Minibinder edits against a YopX domain protein

A phenylalanine set between two acidic residues marks one loop of the target, a YopX protein domain-containing protein from Gammaproteobacteria. Beside that loop lie strands bearing small polar side chains and several tryptophans. All structures and outcomes here came from prediction, and real binding may differ.

Target sequence, possibly one domain of the full protein: MIDYIIRLIRQCFPLQVKWVSWDGNILTLSGKDWSFSTISAWRVLGDASSIEYACWDEAVEKRIKEFEGEKIIGVDKQGAIVTVDPVFKLSTGKQLEIFSSDTFEPWVLKLPDGQVFAGALEMGEPTISLVKSAA

Starting minibinder, 86 residues: GVEEFKKILKNLLKKVKEEFKIKKKEAGKSEKKLNSVQNKLRQLARKELVKEFKKFERASDSPEEKERLREEAREFLKKLRKLLYQ

Predicted structure:
Amino acid sequence: MIDYIIRLIRQCFPLQVKWVSWDGNILTLSGKDWSFSTISAWRVLGDASSIEYACWDEAVEKRIKEFEGEKIIGVDKQGAIVTVDPVFKLSTGKQLEIFSSDTFEPWVLKLPDGQVFAGALEMGEPTISLVKSAA
Amino acid sequence: GVEEFKKILKNLLKKVKEEFKIKKKEAGKSEKKLNSVQNKLRQLARKELVKEFKKFERASDSPEEKERLREEAREFLKKLRKLLYQ
Repeated sequence: MIDYIIRLIRQCFPLQVKWVSWDGNILTLSGKDWSFSTISAWRVLGDASSIEYACWDEAVEKRIKEFEGEKIIGVDKQGAIVTVDPVFKLSTGKQLEIFSSDTFEPWVLKLPDGQVFAGALEMGEPTISLVKSAA
Repeated sequence: GVEEFKKILKNLLKKVKEEFKIKKKEAGKSEKKLNSVQNKLRQLARKELVKEFKKFERASDSPEEKERLREEAREFLKKLRKLLYQ
């Protein structure tokens, strides 16, 4: 199920990032007919998977603006400890990792075809739920 | 209990619906503003949901009641997403 959802999301790539906002609480990436938002922790990895910065760093709102004008070209689920939080791959080779810190809908992804996916916890297991099918 | 929690969530959804109508009209045709309104309202409503859920969960003596509270929270989130993203 999760791998199928990942494939559905990948069908909408590349996603052109037109706007990025961070207000200390909500991270939003968006563009034409799509948006991603999260209230959870996040960090950015560089080309060699080195940690470059994270949401709690000072002045990070200026740094994350680097994603404006870039494209999301890939997504994977996080690491070996069963977390379905997304890791987005940018056209620059950088990665945006999302770390859910809450039980209820830590992130939402609205896609250009009308699909909406959200992070969720079912039966004590992290998962991704389809909120809205393609129109 | 669960019935009181359901009533609080119903009222919260009503408030979000009223606020979304206003904010959607203010956003006009701006996709950027509409996305911001949708995401901001969802996160604010979710924050209030979590606050109320934790209050009722902490007050509950019963694992069965706690699971019913979780089910109501999940149902609220489904309705909220439908409201904002349809």

The starting design, which the model could not place reliably on the target, served as the first running best. Each trial edited the running best and was compared with it.

1. When K32D in the binder's helix 2 and Y85R in helix 3 were introduced, the predicted complex was weaker. Neither this variant nor the start had a dependable position on the target, so no contact could explain the difference. Both edits were dropped.

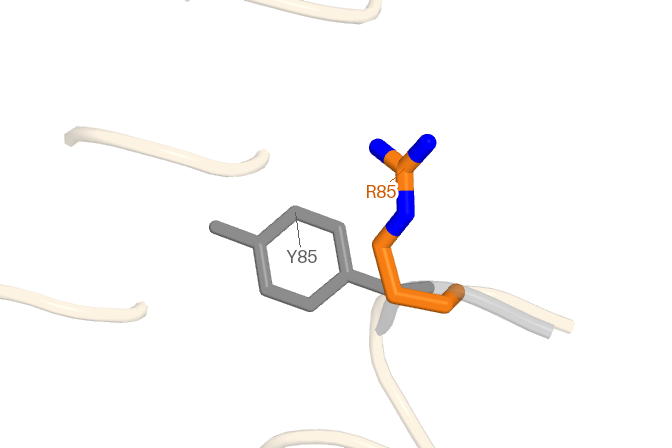
Y85R, with the old binder laid onto the new pose and no target residue near enough to draw; close-ups show old side chains in gray, new ones in orange and target residues in blue. Here and below, any dashes link polar atoms that lie close in one sampled model; the text follows the consensus of the predictions, so the two can differ.

2. Once K32R and N35H were made in helix 2, the binder was predicted to grip the target far more tightly. A defined interface appeared. Binder R32 lay against target W19, though near the like charge of target K65. Binder H35 hydrogen-bonded to target S30 and rested on S30 and S35. Either change could have helped seat the helix, and both were carried forward.

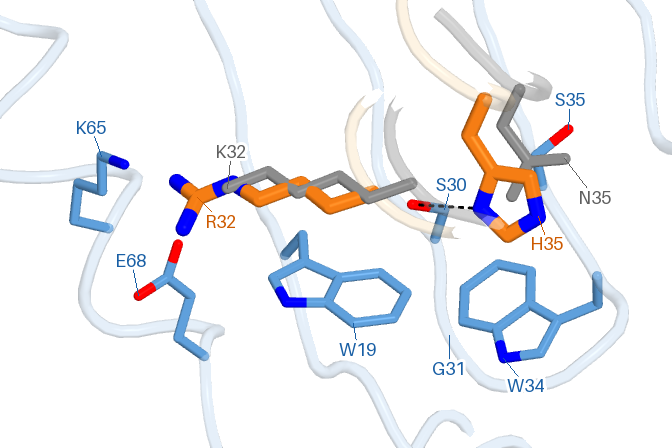
N35H and K32R, with target W19, S30, S35 and K65.

3. The N39A variant, altered in helix 2, was expected to associate more readily than the running best. The asparagine had pressed on target T28 and S37 and hydrogen-bonded to S35 and S37, whereas alanine only grazed I26, T28 and S37. Binder R42, Q43 and R46 also lost contacts. The contacts did not explain the gain, though a small side chain may have fitted the strands more easily. A39 was kept.

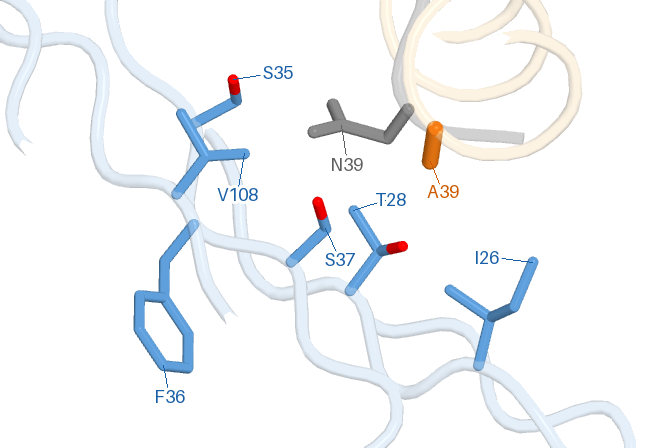
N39A, with target I26, T28, S35 and S37.

4. Following K40I in helix 2, the modelled complex showed impaired binding. Lysine and isoleucine alike only brushed target I26, so the added hydrophobic character bought no new packing, and the cause of the loss was unclear. K40 stayed.

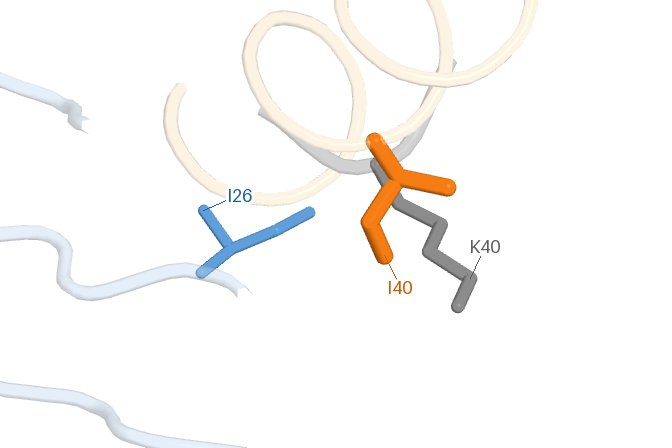
K40I, with target I26.

5. Computationally, the binder carrying E31W and R42I, both in helix 2, bound unfavorably compared with the running best. Binder W31 spread over target K18, W19 and S30 to K32, but lacked the glutamate's hydrogen bond to the target D33 backbone. Binder I42 still touched target V108 but could not replace the arginine's bond to the E105 backbone. Binder H35 also shifted off target W19. Broader packing apparently did not repay these losses, and neither edit was kept.

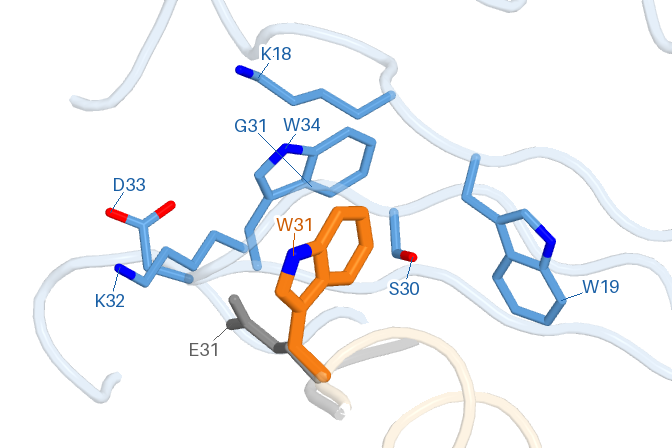
E31W, with target K18, W19, K32 and D33.

6. Q38E, in helix 2, amounted to a large downgrade in predicted binding. The glutamine had only skimmed target S35, while the glutamate formed a salt bridge with target K110. However, binder Y85 lost its packing on that lysine, binder H35 its bond to target S30, and binder R74 its salt bridge with target E122. The new ion pair seemed to come at the expense of the wider interface. Q38 was retained.

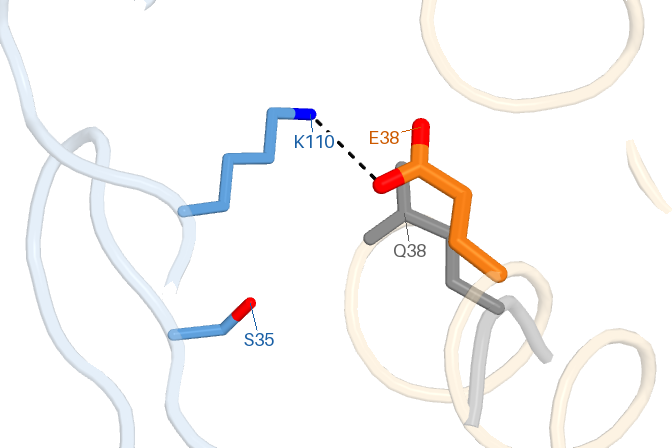
Q38E, with target S35 and K110.

7. When R42E and Q43H were introduced in helix 2, the predicted complex was much weaker. The model no longer settled on a placement. Previously, binder R42 had engaged target E105 and V108, and binder Q43 had lain on target I26 and I39. An acid facing E105 was a plausible source of repulsion, although the edits were not separated. Both were discarded.

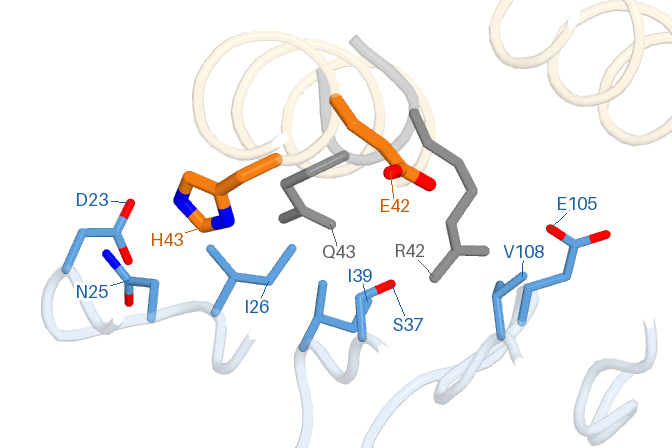
Q43H and R42E, with target I26, I39, E105 and V108.

8. Once Q38N and R42I were made in helix 2, the binder was expected to hold the target far more loosely. The shorter N38 found no lasting partner, and I42 again kept the contact with target V108 without the bond to the E105 backbone. Binder H35 exchanged target S30 for the backbone of G31 and W34. As in trial 6, a change at binder position 38 coincided with loss of the S30 bond. The pair was dropped.

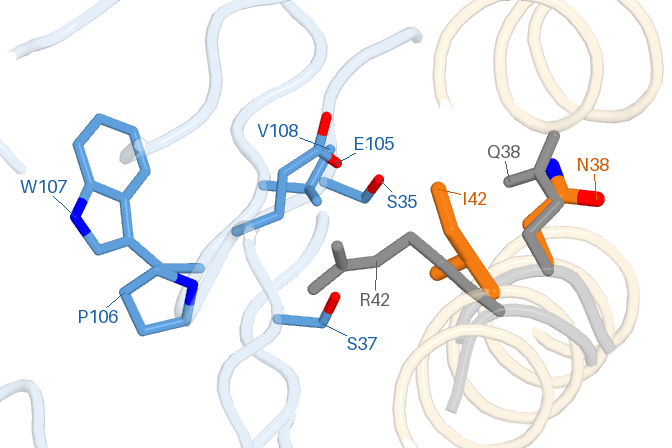
R42I and Q38N, with target S35, E105 and V108.

9. The variant with E31N in helix 2 and F53Y farther along it associated less readily in the model. Binder N31 stayed on target W19 but bonded to the backbone of target K32 instead of D33. Binder Y53 kept the phenylalanine's contact with target F104 and also reached M123. Either the moved hydrogen bond or a hydroxyl beside nonpolar residues could have been costly. Neither edit was kept.

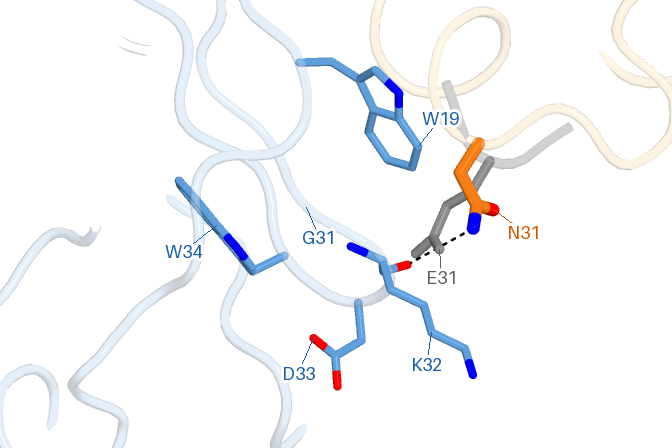
E31N, with target W19, K32 and D33.

10. Following E31K in helix 2, the complex showed poorer predicted binding. Lysine removed the like-charge pairing with target D33 and still lay on target W19 and K32, but its backbone hydrogen bond went to K32. All three replacements of binder E31 had lost the bond to the D33 backbone, suggesting that it outweighed the nearby repulsion. E31 stayed.

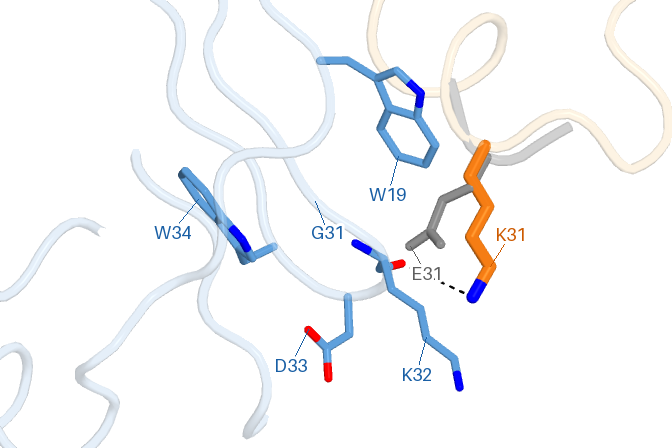
E31K, with target W19, K32 and D33.

11. Computationally, the binder carrying R46Q in helix 2 and Q86S at its C-terminal end bound comparably to the running best. Binder R46 had touched target I39 and E105, formed a salt bridge with D102 and bonded to the backbone of F104 and E105. Glutamine kept only the E105 packing and backbone bond, and binder S86 gave up a contact with target S133. The D102 salt bridge thus appeared dispensable. The running best was unchanged.

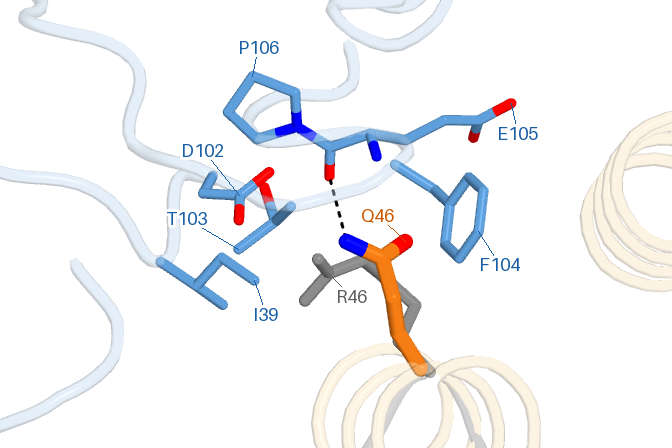
R46Q, with target I39, D102, F104 and E105.

12. A39H in helix 2 and A73I in helix 3 together were a downgrade to predicted binding. Binder H39 packed against and hydrogen-bonded to target S35 and S37, much like the earlier asparagine, while I73 touched target F104 as alanine had. The result fitted a preference for a small residue at position 39, though crowding by I73 was also possible. Both alanines stayed.

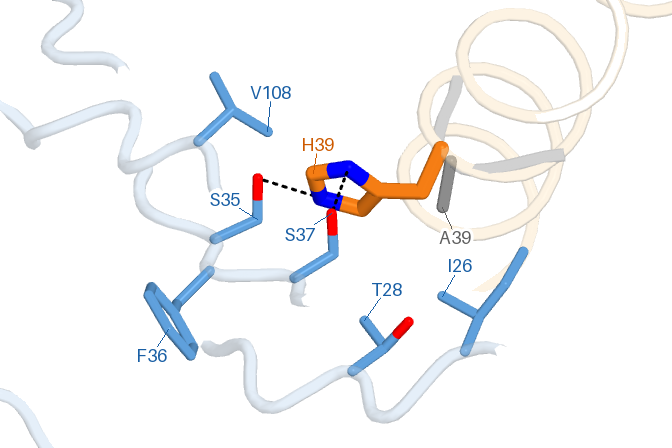
A39H, with target T28, S35 and S37.

13. When R46E in helix 2 and Y85W in helix 3 were introduced, the modelled complex was far weaker. Binder E46 made hydrogen bonds along target T103 to E105, but lost the D102 salt bridge and put a negative charge near E105. Binder W85 covered target V108 and K110 as tyrosine had, and binder R74 lost its pairing with target E122. Since neutral glutamine had been tolerated at position 46, repulsion was a likely contributor. The pair was dropped.

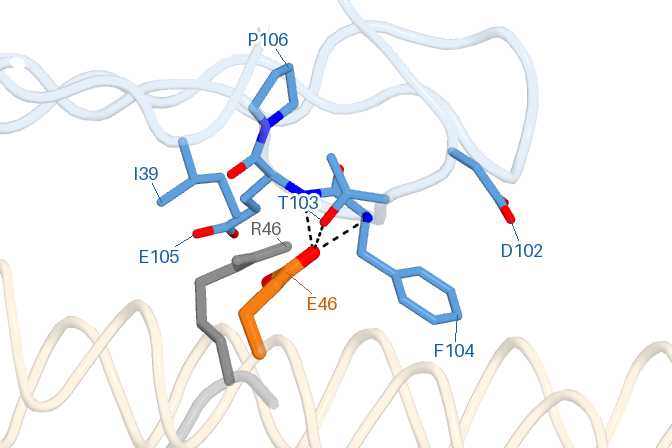
R46E, with target D102, T103, F104 and E105.

14. Once A39F in helix 2 and L77I in helix 3 were made, the binder was predicted to grip far more loosely. No reliable arrangement remained. A phenyl ring may have been too bulky where alanine had just cleared the target's strands, and the differently branched isoleucine may have disturbed the leucine's fit on target F104 and E105. Neither edit was carried forward.

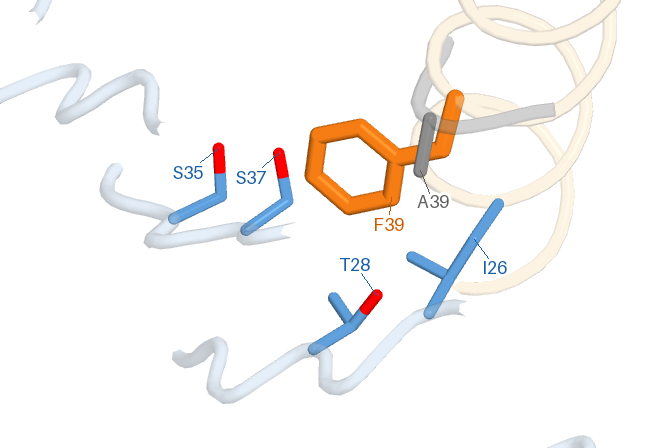
A39F, with target I26, T28 and S37.

15. The R81Y variant, altered in helix 3, was expected to associate much less readily. Tyrosine kept the packing on target E105 and added V108 and A118, but could not form the arginine's salt bridge with E105. Binder R42 also lost its bond to that residue's backbone. This single edit suggested that charge pairing mattered more here than extra nonpolar contact. R81 was retained.

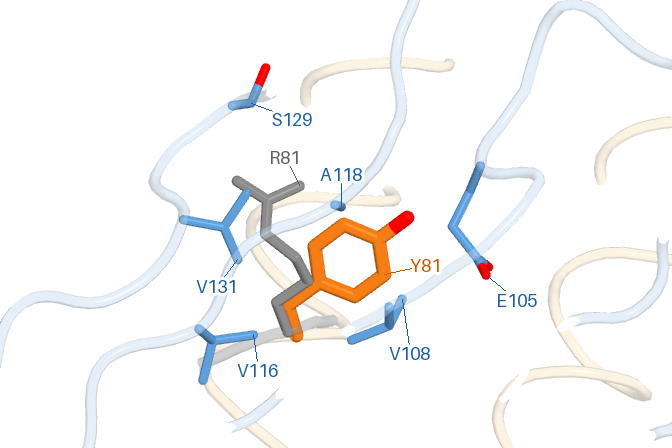
R81Y, with target E105, V108 and A118.

16. Following R32K in helix 2 and S60T in a binder loop, predicted binding was essentially unchanged. Lysine lay on target W19 as arginine had, without the close approach to target K65, and neither residue at position 60 made lasting contact. Either long basic side chain seemed to serve, which pointed toward H35 as the more important change in trial 2. The running best stood.

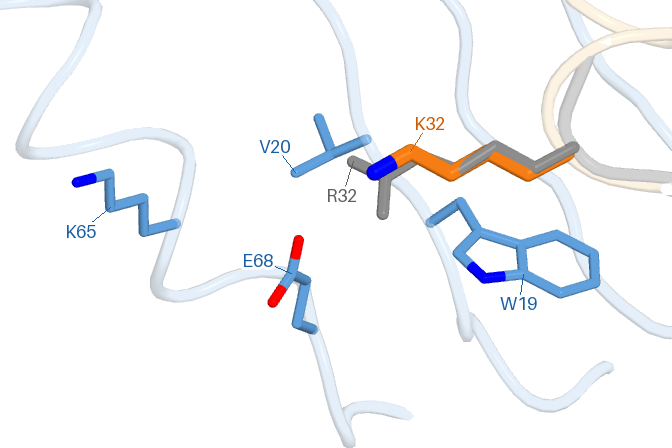
R32K, with target W19 and K65.

17. Computationally, the binder carrying H35Q and R46M, both in helix 2, bound less favorably than the running best. Binder Q35 kept the hydrogen bond to target S30 and added backbone bonds to G31 and W34, but no longer packed on S30. Binder M46 lay on target I39, F104 and E105 without any of the arginine's polar bonds. Losing either the histidine ring or hydrogen bonding at position 46 might have been responsible. Both edits were discarded.

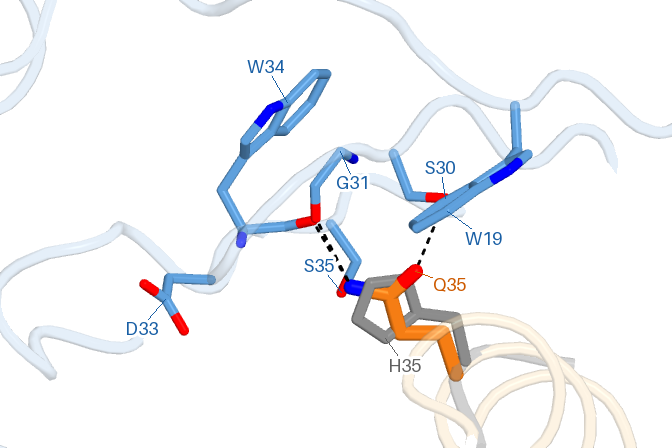
H35Q, with target W19, S30, G31, W34 and S35.

18. Q43K in helix 2 and K82L in helix 3 added up to a downgrade in computed binding. Binder K43 left target I39 and reached toward a salt bridge with D23 and a hydrogen bond to N25, while still touching I26. Binder L82 lost the lysine's contact with target V131. The new polar bonds apparently did not offset the lost packing, and the pair was dropped.

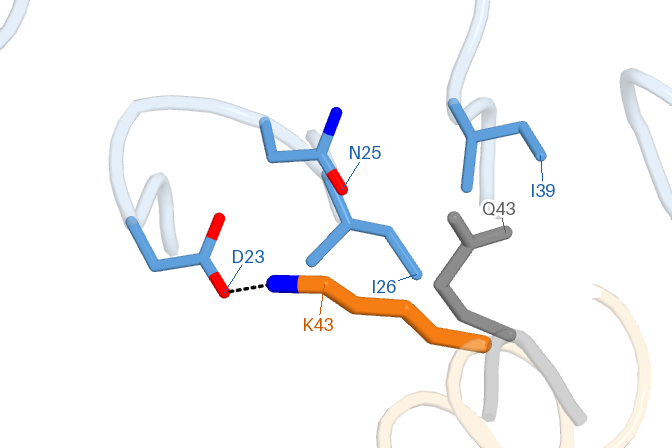
Q43K, with target D23, N25, I26 and I39.

19. When R42K and Q43H were introduced in helix 2, the predicted complex was tighter. Binder K42 stayed on target V108 and replaced a backbone hydrogen bond with a salt bridge to E105. Binder H43 kept target I26 and I39, extended to S37 and T38, and hydrogen-bonded to S37. Binder R46 lost its bond to the target E105 backbone. Both edits were kept, with the credit unresolved. Because trial 7 had also carried H43, the contrast pointed to the charge at position 42.

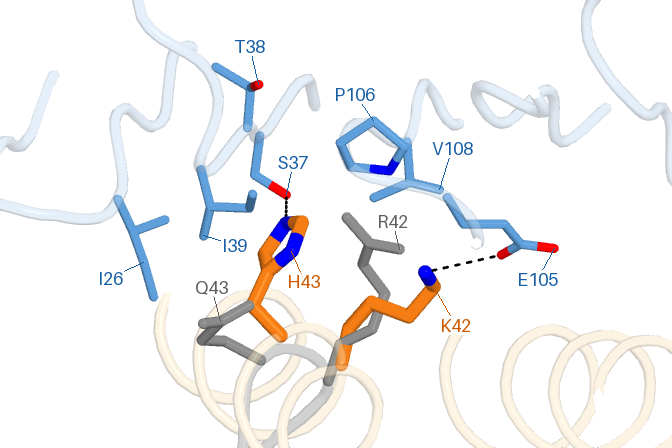
Q43H and R42K, with target I26, S37, T38, I39, E105 and V108.

The best design overall came from trial 19 and carried K32R, N35H, N39A, R42K and Q43H. Its predicted binding was far better than the start's, and its interface was modelled with confidence.

Final sequence: GVEEFKKILKNLLKKVKEEFKIKKKEAGKSERKLHSVQAKLKHLARKELVKEFKKFERASDSPEEKERLREEAREFLKKLRKLLYQ

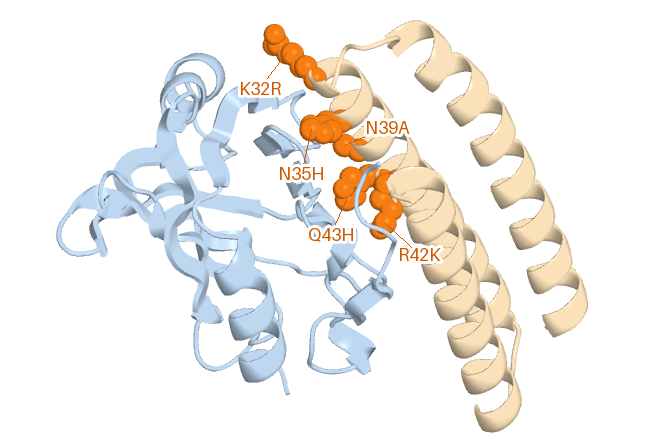
The whole final complex, with the target in pale blue, the binder in pale orange and side chains that differ from the start as orange spheres.

The predictions favored a binder that surrounded the target's F104 loop with both nonpolar and basic side chains. Binder L49, V50, F53, A73 and L77 gathered around F104, although none was tested alone. Target E105 was best met by positive charges at binder positions 42 and 81. Position 46 appeared to need a hydrogen-bond donor for the loop backbone, either arginine or glutamine. Nearby, binder Y85 covered target V108 and K110.

Along the strands, the predictions favored binder E31 bonding to the target D33 backbone, arginine or lysine at 32 against target W19, and H35 on target S30. They also favored keeping Q38 and K40, a small alanine at 39, and, in partnership with K42, a histidine at 43 spanning target I26, S37 and I39.

Designs were predicted to fare worse with acids at binder positions 38, 42 or 46, bulk at 39, or isoleucine or tyrosine in place of the basic residues facing target E105, though several of these were tested only in pairs. Extra hydrogen bonds or salt bridges were no guarantee of better predicted binding, especially when established contacts gave way.